An arginine on one of the target's helices, offering both a positive charge and a long hydrocarbon stem, stands out in this binding site. Around it lie histidines, hydrophobic helix surfaces, loops and short strands. The target is a GINS subunit domain-containing protein from a Thermoproteota archaeon, and the binder is a 67-residue minibinder.

Target sequence: MIVLPGRRGFELLSKASPVRVCALGDLDTTPLLPWRISRGGEVELPGWLVEVLEREGLVARVEERTVSDLERAIHKEGSLTRPARIGGDFYSWLSREVRRALEDPAMHPTDKRRVLDRAREFAIRRLGKIVRYALLSQESGDVGQRVLSRLTLHERVIYHHLRAIISRWISEILAEEGGSNG

Starting binder: MIKLIIYANKDNPVLEKFVERIKQLFFDDVSVERRKALPFGDAVEIENDNGTSVDLTLEEVKGILKD

All structures and binding effects here come from computation, and none has been measured. Each candidate adds mutations to the template, the best design so far, and is compared with it. Mutated positions always belong to the binder.

## Candidate 1: Met1Ala + Ile2Val

Met1 only grazes the target's Arg156, while Ile2, in the first strand, rests against target Leu153. Shortening both is predicted to be severely damaging, and no reliable complex emerges. Lost hydrophobic cover for Leu153 may contribute, but the two mutations cannot be separated.

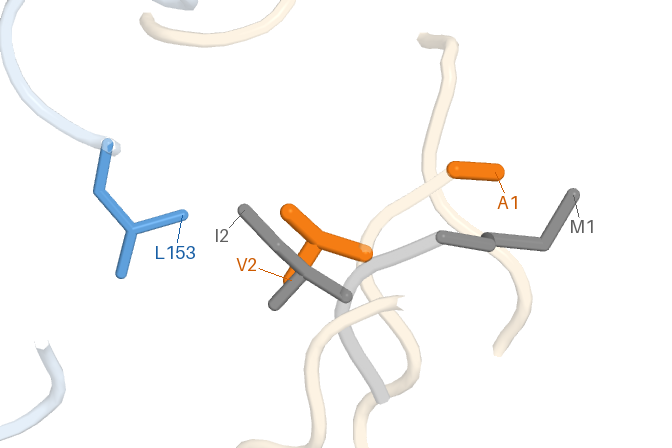
Met1Ala + Ile2Val near target Leu153, with old side chains gray, new ones orange and target residues blue. The close-ups each come from a single predicted structure, whose polar contacts are dashed; only those that persist from model to model count as bonds in the text.

## Candidate 2: Thr52Gln

Thr52, in the fourth strand, hydrogen-bonds to the backbone of target Ala16 and touches Pro18, Leu45 and Pro46. Computed binding goes up sharply, and this candidate becomes the template. Gln52 keeps the Leu45 and Pro46 contacts but bonds to the backbone of Glu44 instead. Its longer reach probably gives a better-placed hydrogen bond along the target strand.

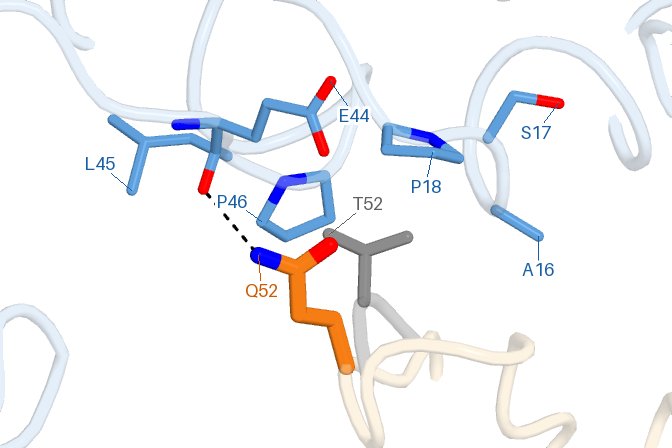
Thr52Gln with target Ala16, Pro18, Glu44, Leu45 and Pro46.

## Candidate 3: Phe26Glu + Ile64Ala

Phe26, in the first helix, lies against target Leu13, Leu153, Arg156 and Val157; Ile64, in the second, meets Arg8 and Leu12. The pair is far inferior by the score and yields no dependable pose. Placing a charge in a largely hydrophobic patch and trimming another nonpolar anchor could each be costly.

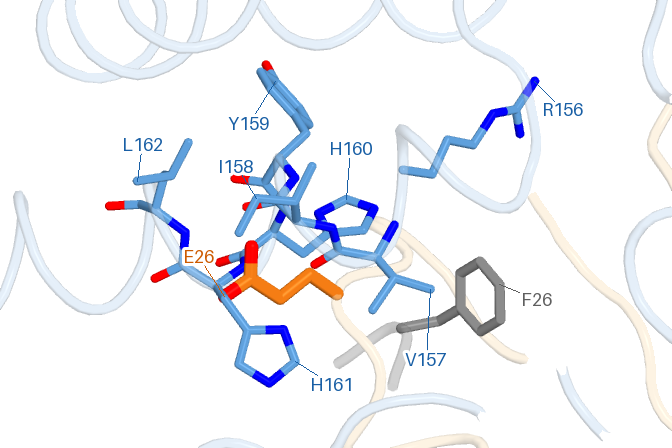
Phe26Glu, overlaid on the template's pose, near target Arg156, Val157 and His160.

## Candidate 4: Gln52Thr + Leu56Thr

Gln52 bonds to the target's Glu44 backbone, and Leu56, on the same strand, touches target Leu12. These mutations are predicted to be very harmful. Thr52 returns to the Ala16 backbone, while Thr56 still reaches Leu12. Undoing the earlier gain probably explains at least part of the drop, leaving the effect of Leu56Thr uncertain.

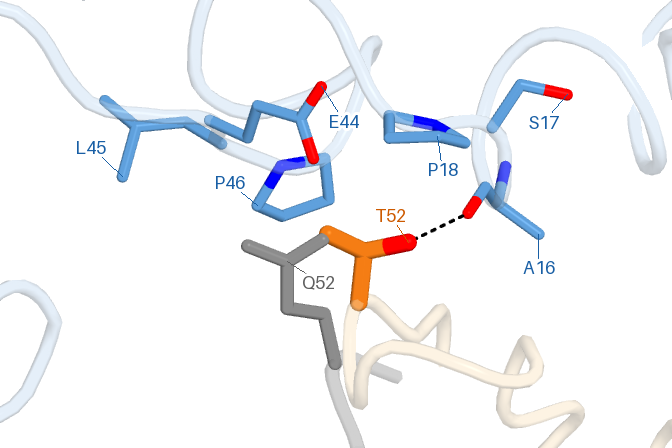
Gln52Thr with target Ala16, Pro18, Glu44, Leu45 and Pro46.

## Candidate 5: Phe27Leu + Asn48Leu

Phe27 extends from a loop onto target His160, His161 and Ala164, and Asn48, in the third strand, hydrogen-bonds to the target's Ala16 backbone. Computed binding falls steeply, with no trustworthy placement of the binder. Leucine supplies neither a flat ring for the histidines nor a side-chain hydrogen bond, so either loss could matter.

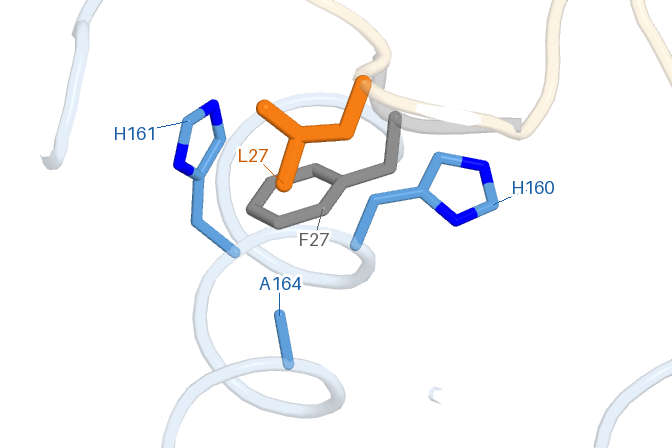
Phe27Leu with target His160, His161 and Ala164.

## Candidate 6: Arg21Phe

Arg21, in the first helix, hardly reaches target Val3. The mutation is predicted to be advantageous and joins Gln52 in the template. Phe21 settles against both Val3 and Pro5. A broad nonpolar ring seems to suit this hydrophobic loop better than a flexible, charged side chain.

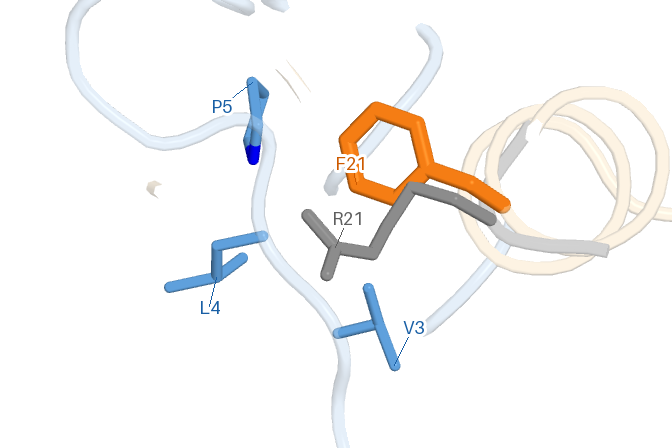
Arg21Phe beside target Val3, Leu4 and Pro5.

## Candidate 7: Asp29Gln

In the current template, the loop residue Asp29 forms a salt bridge with target Arg156 and both touches and hydrogen-bonds to His160. Glutamine proves far inferior by the score. It still touches His160 but makes neither polar interaction, and the binder's Phe27 loses contact with both histidines. The short, charged carboxylate probably helps hold this whole loop in place.

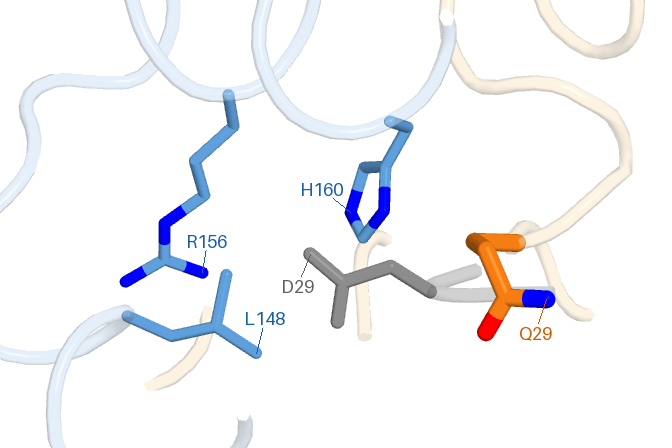
Asp29Gln with target Leu148, Arg156 and His160.

## Candidate 8: Asp67Asn

Asp67, the binder's last residue, leans on target Arg8 and hydrogen-bonds to its backbone. The mutation is predicted to be harmless, though without benefit, so the template stays. Asn67 gives up the hydrogen bond and lies along Gly6, Arg7 and Arg8. The side-chain charge at this chain end apparently matters little.

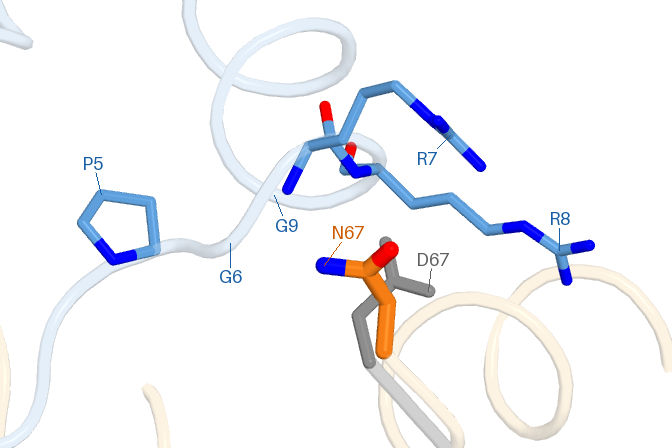
Asp67Asn beside target Gly6, Arg7 and Arg8.

## Candidate 9: Met1Asn + Asp29Gly

Met1 brushes target Arg156, while Asp29 links Arg156 and His160. Computed binding goes down. Asn1 only skims Leu148 and Arg156, and Gly29 scarcely meets His160. The missing carboxylate is the likelier cause, although the mutations come together. A new salt bridge from binder Asp28 to target Arg163 may explain why the loss is milder than with Gln29.

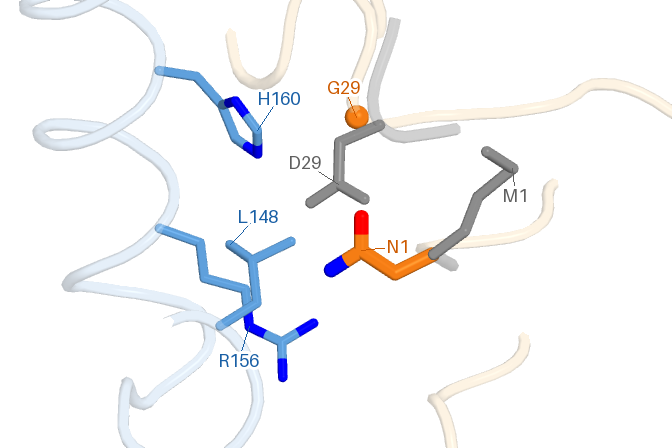
Met1Asn + Asp29Gly with target Leu148, Arg156 and His160.

## Candidate 10: Asp29His

Histidine now replaces the aspartate that pairs with target Arg156 and His160. This is predicted to be highly damaging. His29 touches His160, but the salt bridge and hydrogen bond are gone. As with glutamine, being polar seems insufficient: all three replacements lack the negative charge, and all fall behind.

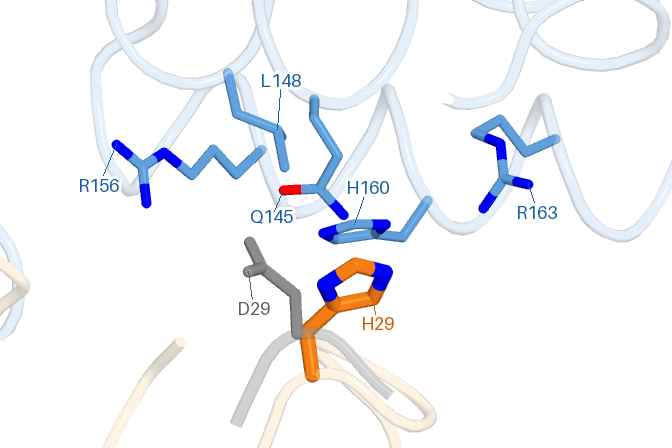
Asp29His among target Leu148, Arg156, His160 and Arg163.

## Candidate 11: Phe21Leu

Phe21 covers Val3 and Pro5 of the target loop. The leucine version is inferior by the score. Leu21 makes only glancing contact with Val3 and loses Pro5, suggesting that the position needs the ring's reach and surface as well as hydrophobicity.

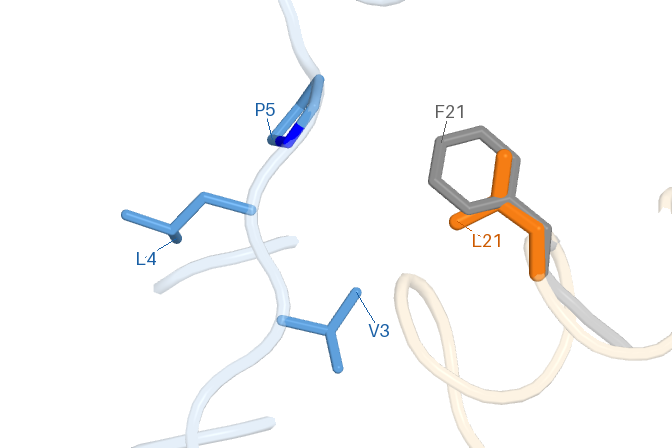
Phe21Leu beside target Val3, Leu4 and Pro5.

## Candidate 12: Phe27Glu + Asn48Leu

Phe27 sits on target His160, His161 and Ala164, and Asn48 bonds to the Ala16 backbone. The combination is predicted to be severely harmful, and the model finds no convincing pose. Since candidate 5 also carries Asn48Leu, that mutation could account for both results, as could the loss of the Phe27 ring.

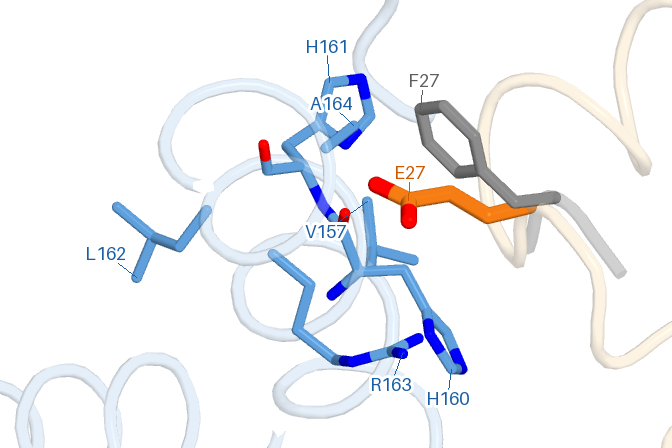
Phe27Glu, overlaid on the template's pose, near target His160, His161 and Ala164.

## Candidate 13: Ile2Phe + Asn50Tyr

Ile2 contacts target Leu153, and the loop residue Asn50 hydrogen-bonds to target Glu44. With two rings in their place, computed binding goes down a long way. Phe2 still meets Leu153, while Tyr50 lies against Pro18 and Glu44 without the hydrogen bond. That lost bond, or poorly accommodated bulk at either position, may be responsible.

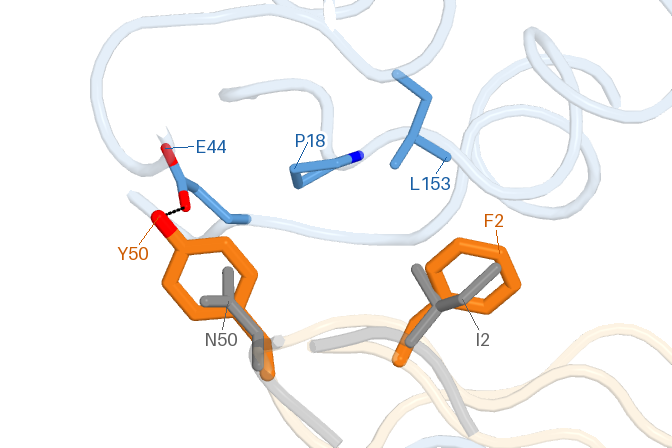
Ile2Phe + Asn50Tyr with target Pro18, Glu44 and Leu153.

## Candidate 14: Val14Thr

Val14, in the first helix, has no lasting contact with the target. Threonine is predicted to be tolerated, with essentially no change, and is not carried forward. It too stays clear of the target, and its similar shape presumably disturbs little. Binder Val54 loses contact with target Leu12 here, as in candidate 8, at no evident cost.

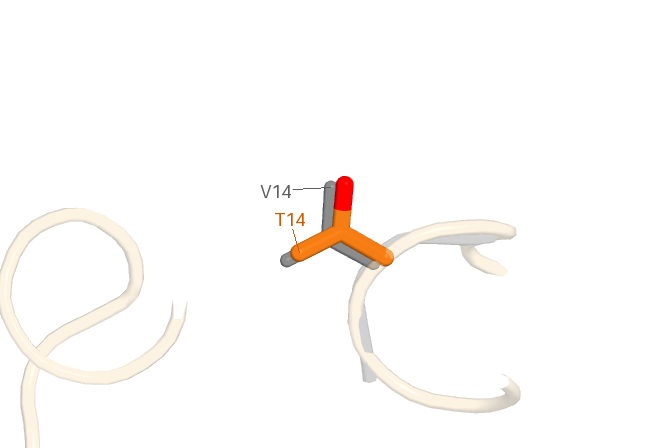
Val14Thr, with no target residue near enough to be drawn.

## Candidate 15: Leu25Pro

Leu25, in the first helix, nestles among target Val3, Leu4, Pro5 and Val157. Proline is far inferior by the score, and no credible complex is modelled. It shortens the side chain and removes a backbone hydrogen-bond donor, so it probably both underfills the pocket and distorts the helix.

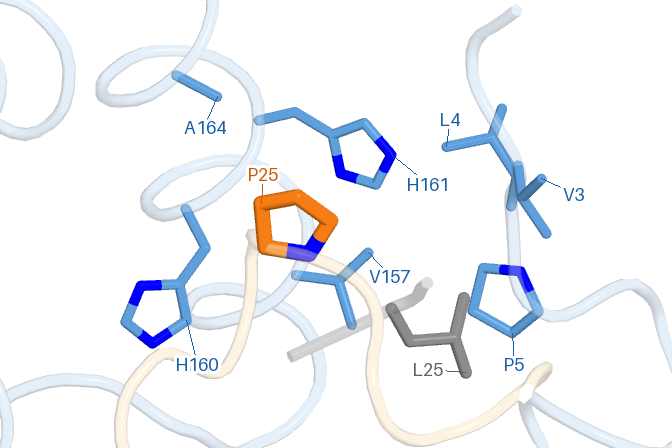
Leu25Pro, overlaid on the template's pose, near target Val3, Leu4, Pro5 and Val157.

## Candidate 16: Leu25Met + Asp49Glu

Leu25 fills the space between the target's Val3-to-Pro5 loop and Val157, while Asp49, in a loop, forms a salt bridge with target Arg156. The pair is predicted to be helpful, and both mutations enter the template. Met25 and Glu49 keep the same partners; meanwhile binder Phe26 regains target Leu153, and binder Asn48 meets target Pro18. Longer side chains of similar chemistry may let the interface settle better, but neither mutation can be credited alone.

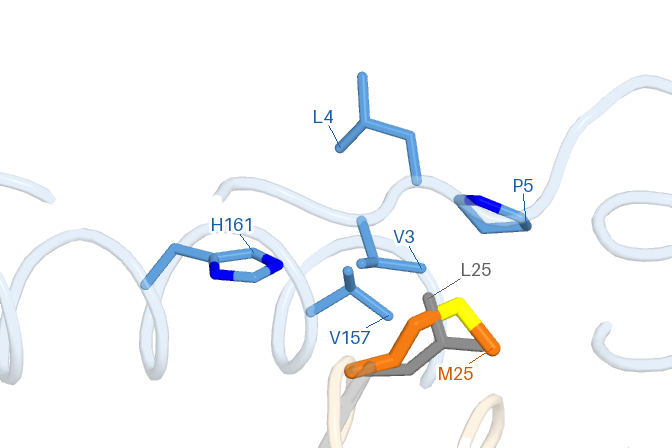
Leu25Met with target Val3, Leu4, Pro5 and Val157.

## Candidate 17: Phe21Ser

Phe21 rests on target Val3 and Pro5, close to binder Met25. Computed binding drops heavily. Ser21 is barely in touch with Val3, and Met25 loses target Leu4. A small polar side chain likely leaves the loop uncovered, consistent with the smaller loss seen for leucine.

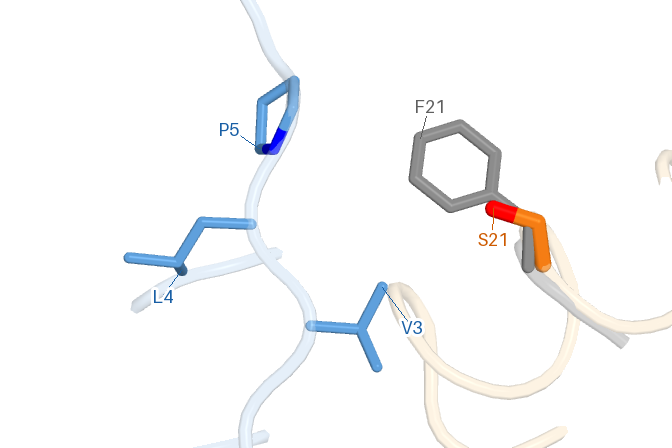
Phe21Ser beside target Val3, Leu4 and Pro5.

## What the predictions favor

The best design is candidate 16, carrying Arg21Phe + Leu25Met + Asp49Glu + Thr52Gln. It is far superior to the start by the score, and its interface is modelled with confidence.

Final binder: MIKLIIYANKDNPVLEKFVEFIKQMFFDDVSVERRKALPFGDAVEIENENGQSVDLTLEEVKGILKD

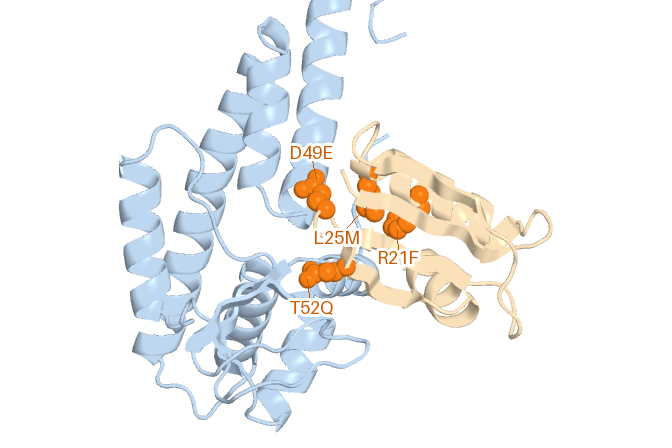
The final complex, with the target pale blue, the binder pale orange and side chains that differ from the start as orange spheres.

The predictions favor a hydrophobic face built from the binder's first helix and the following loop. Position 21 does best with an aromatic ring over target Val3 and Pro5, and position 25 suits a flexible nonpolar side chain reaching Val157. Phe26 and Phe27 cover the target helix, while Ile46, Val54, Leu56 and Ile64 surround target Leu12. Evidence for these residues comes only from contacts or paired mutations.

Among polar contacts, the best support is for aspartate at 29, facing target Arg156 and His160, and glutamine at 52, reaching the Glu44 backbone. The best design also keeps an acid at 49 for Arg156, and asparagines at 48 and 50 for the Ala16 backbone and Glu44. Positions 14 and 67 accept the conservative changes tried.

The predictions argue against removing the charge at 29, shrinking the ring at 21, putting proline at 25 or returning to threonine at 52. Changes at 2, 26, 27, 48, 50, 56 and 64 call for caution, since every pair involving them loses heavily in computed binding.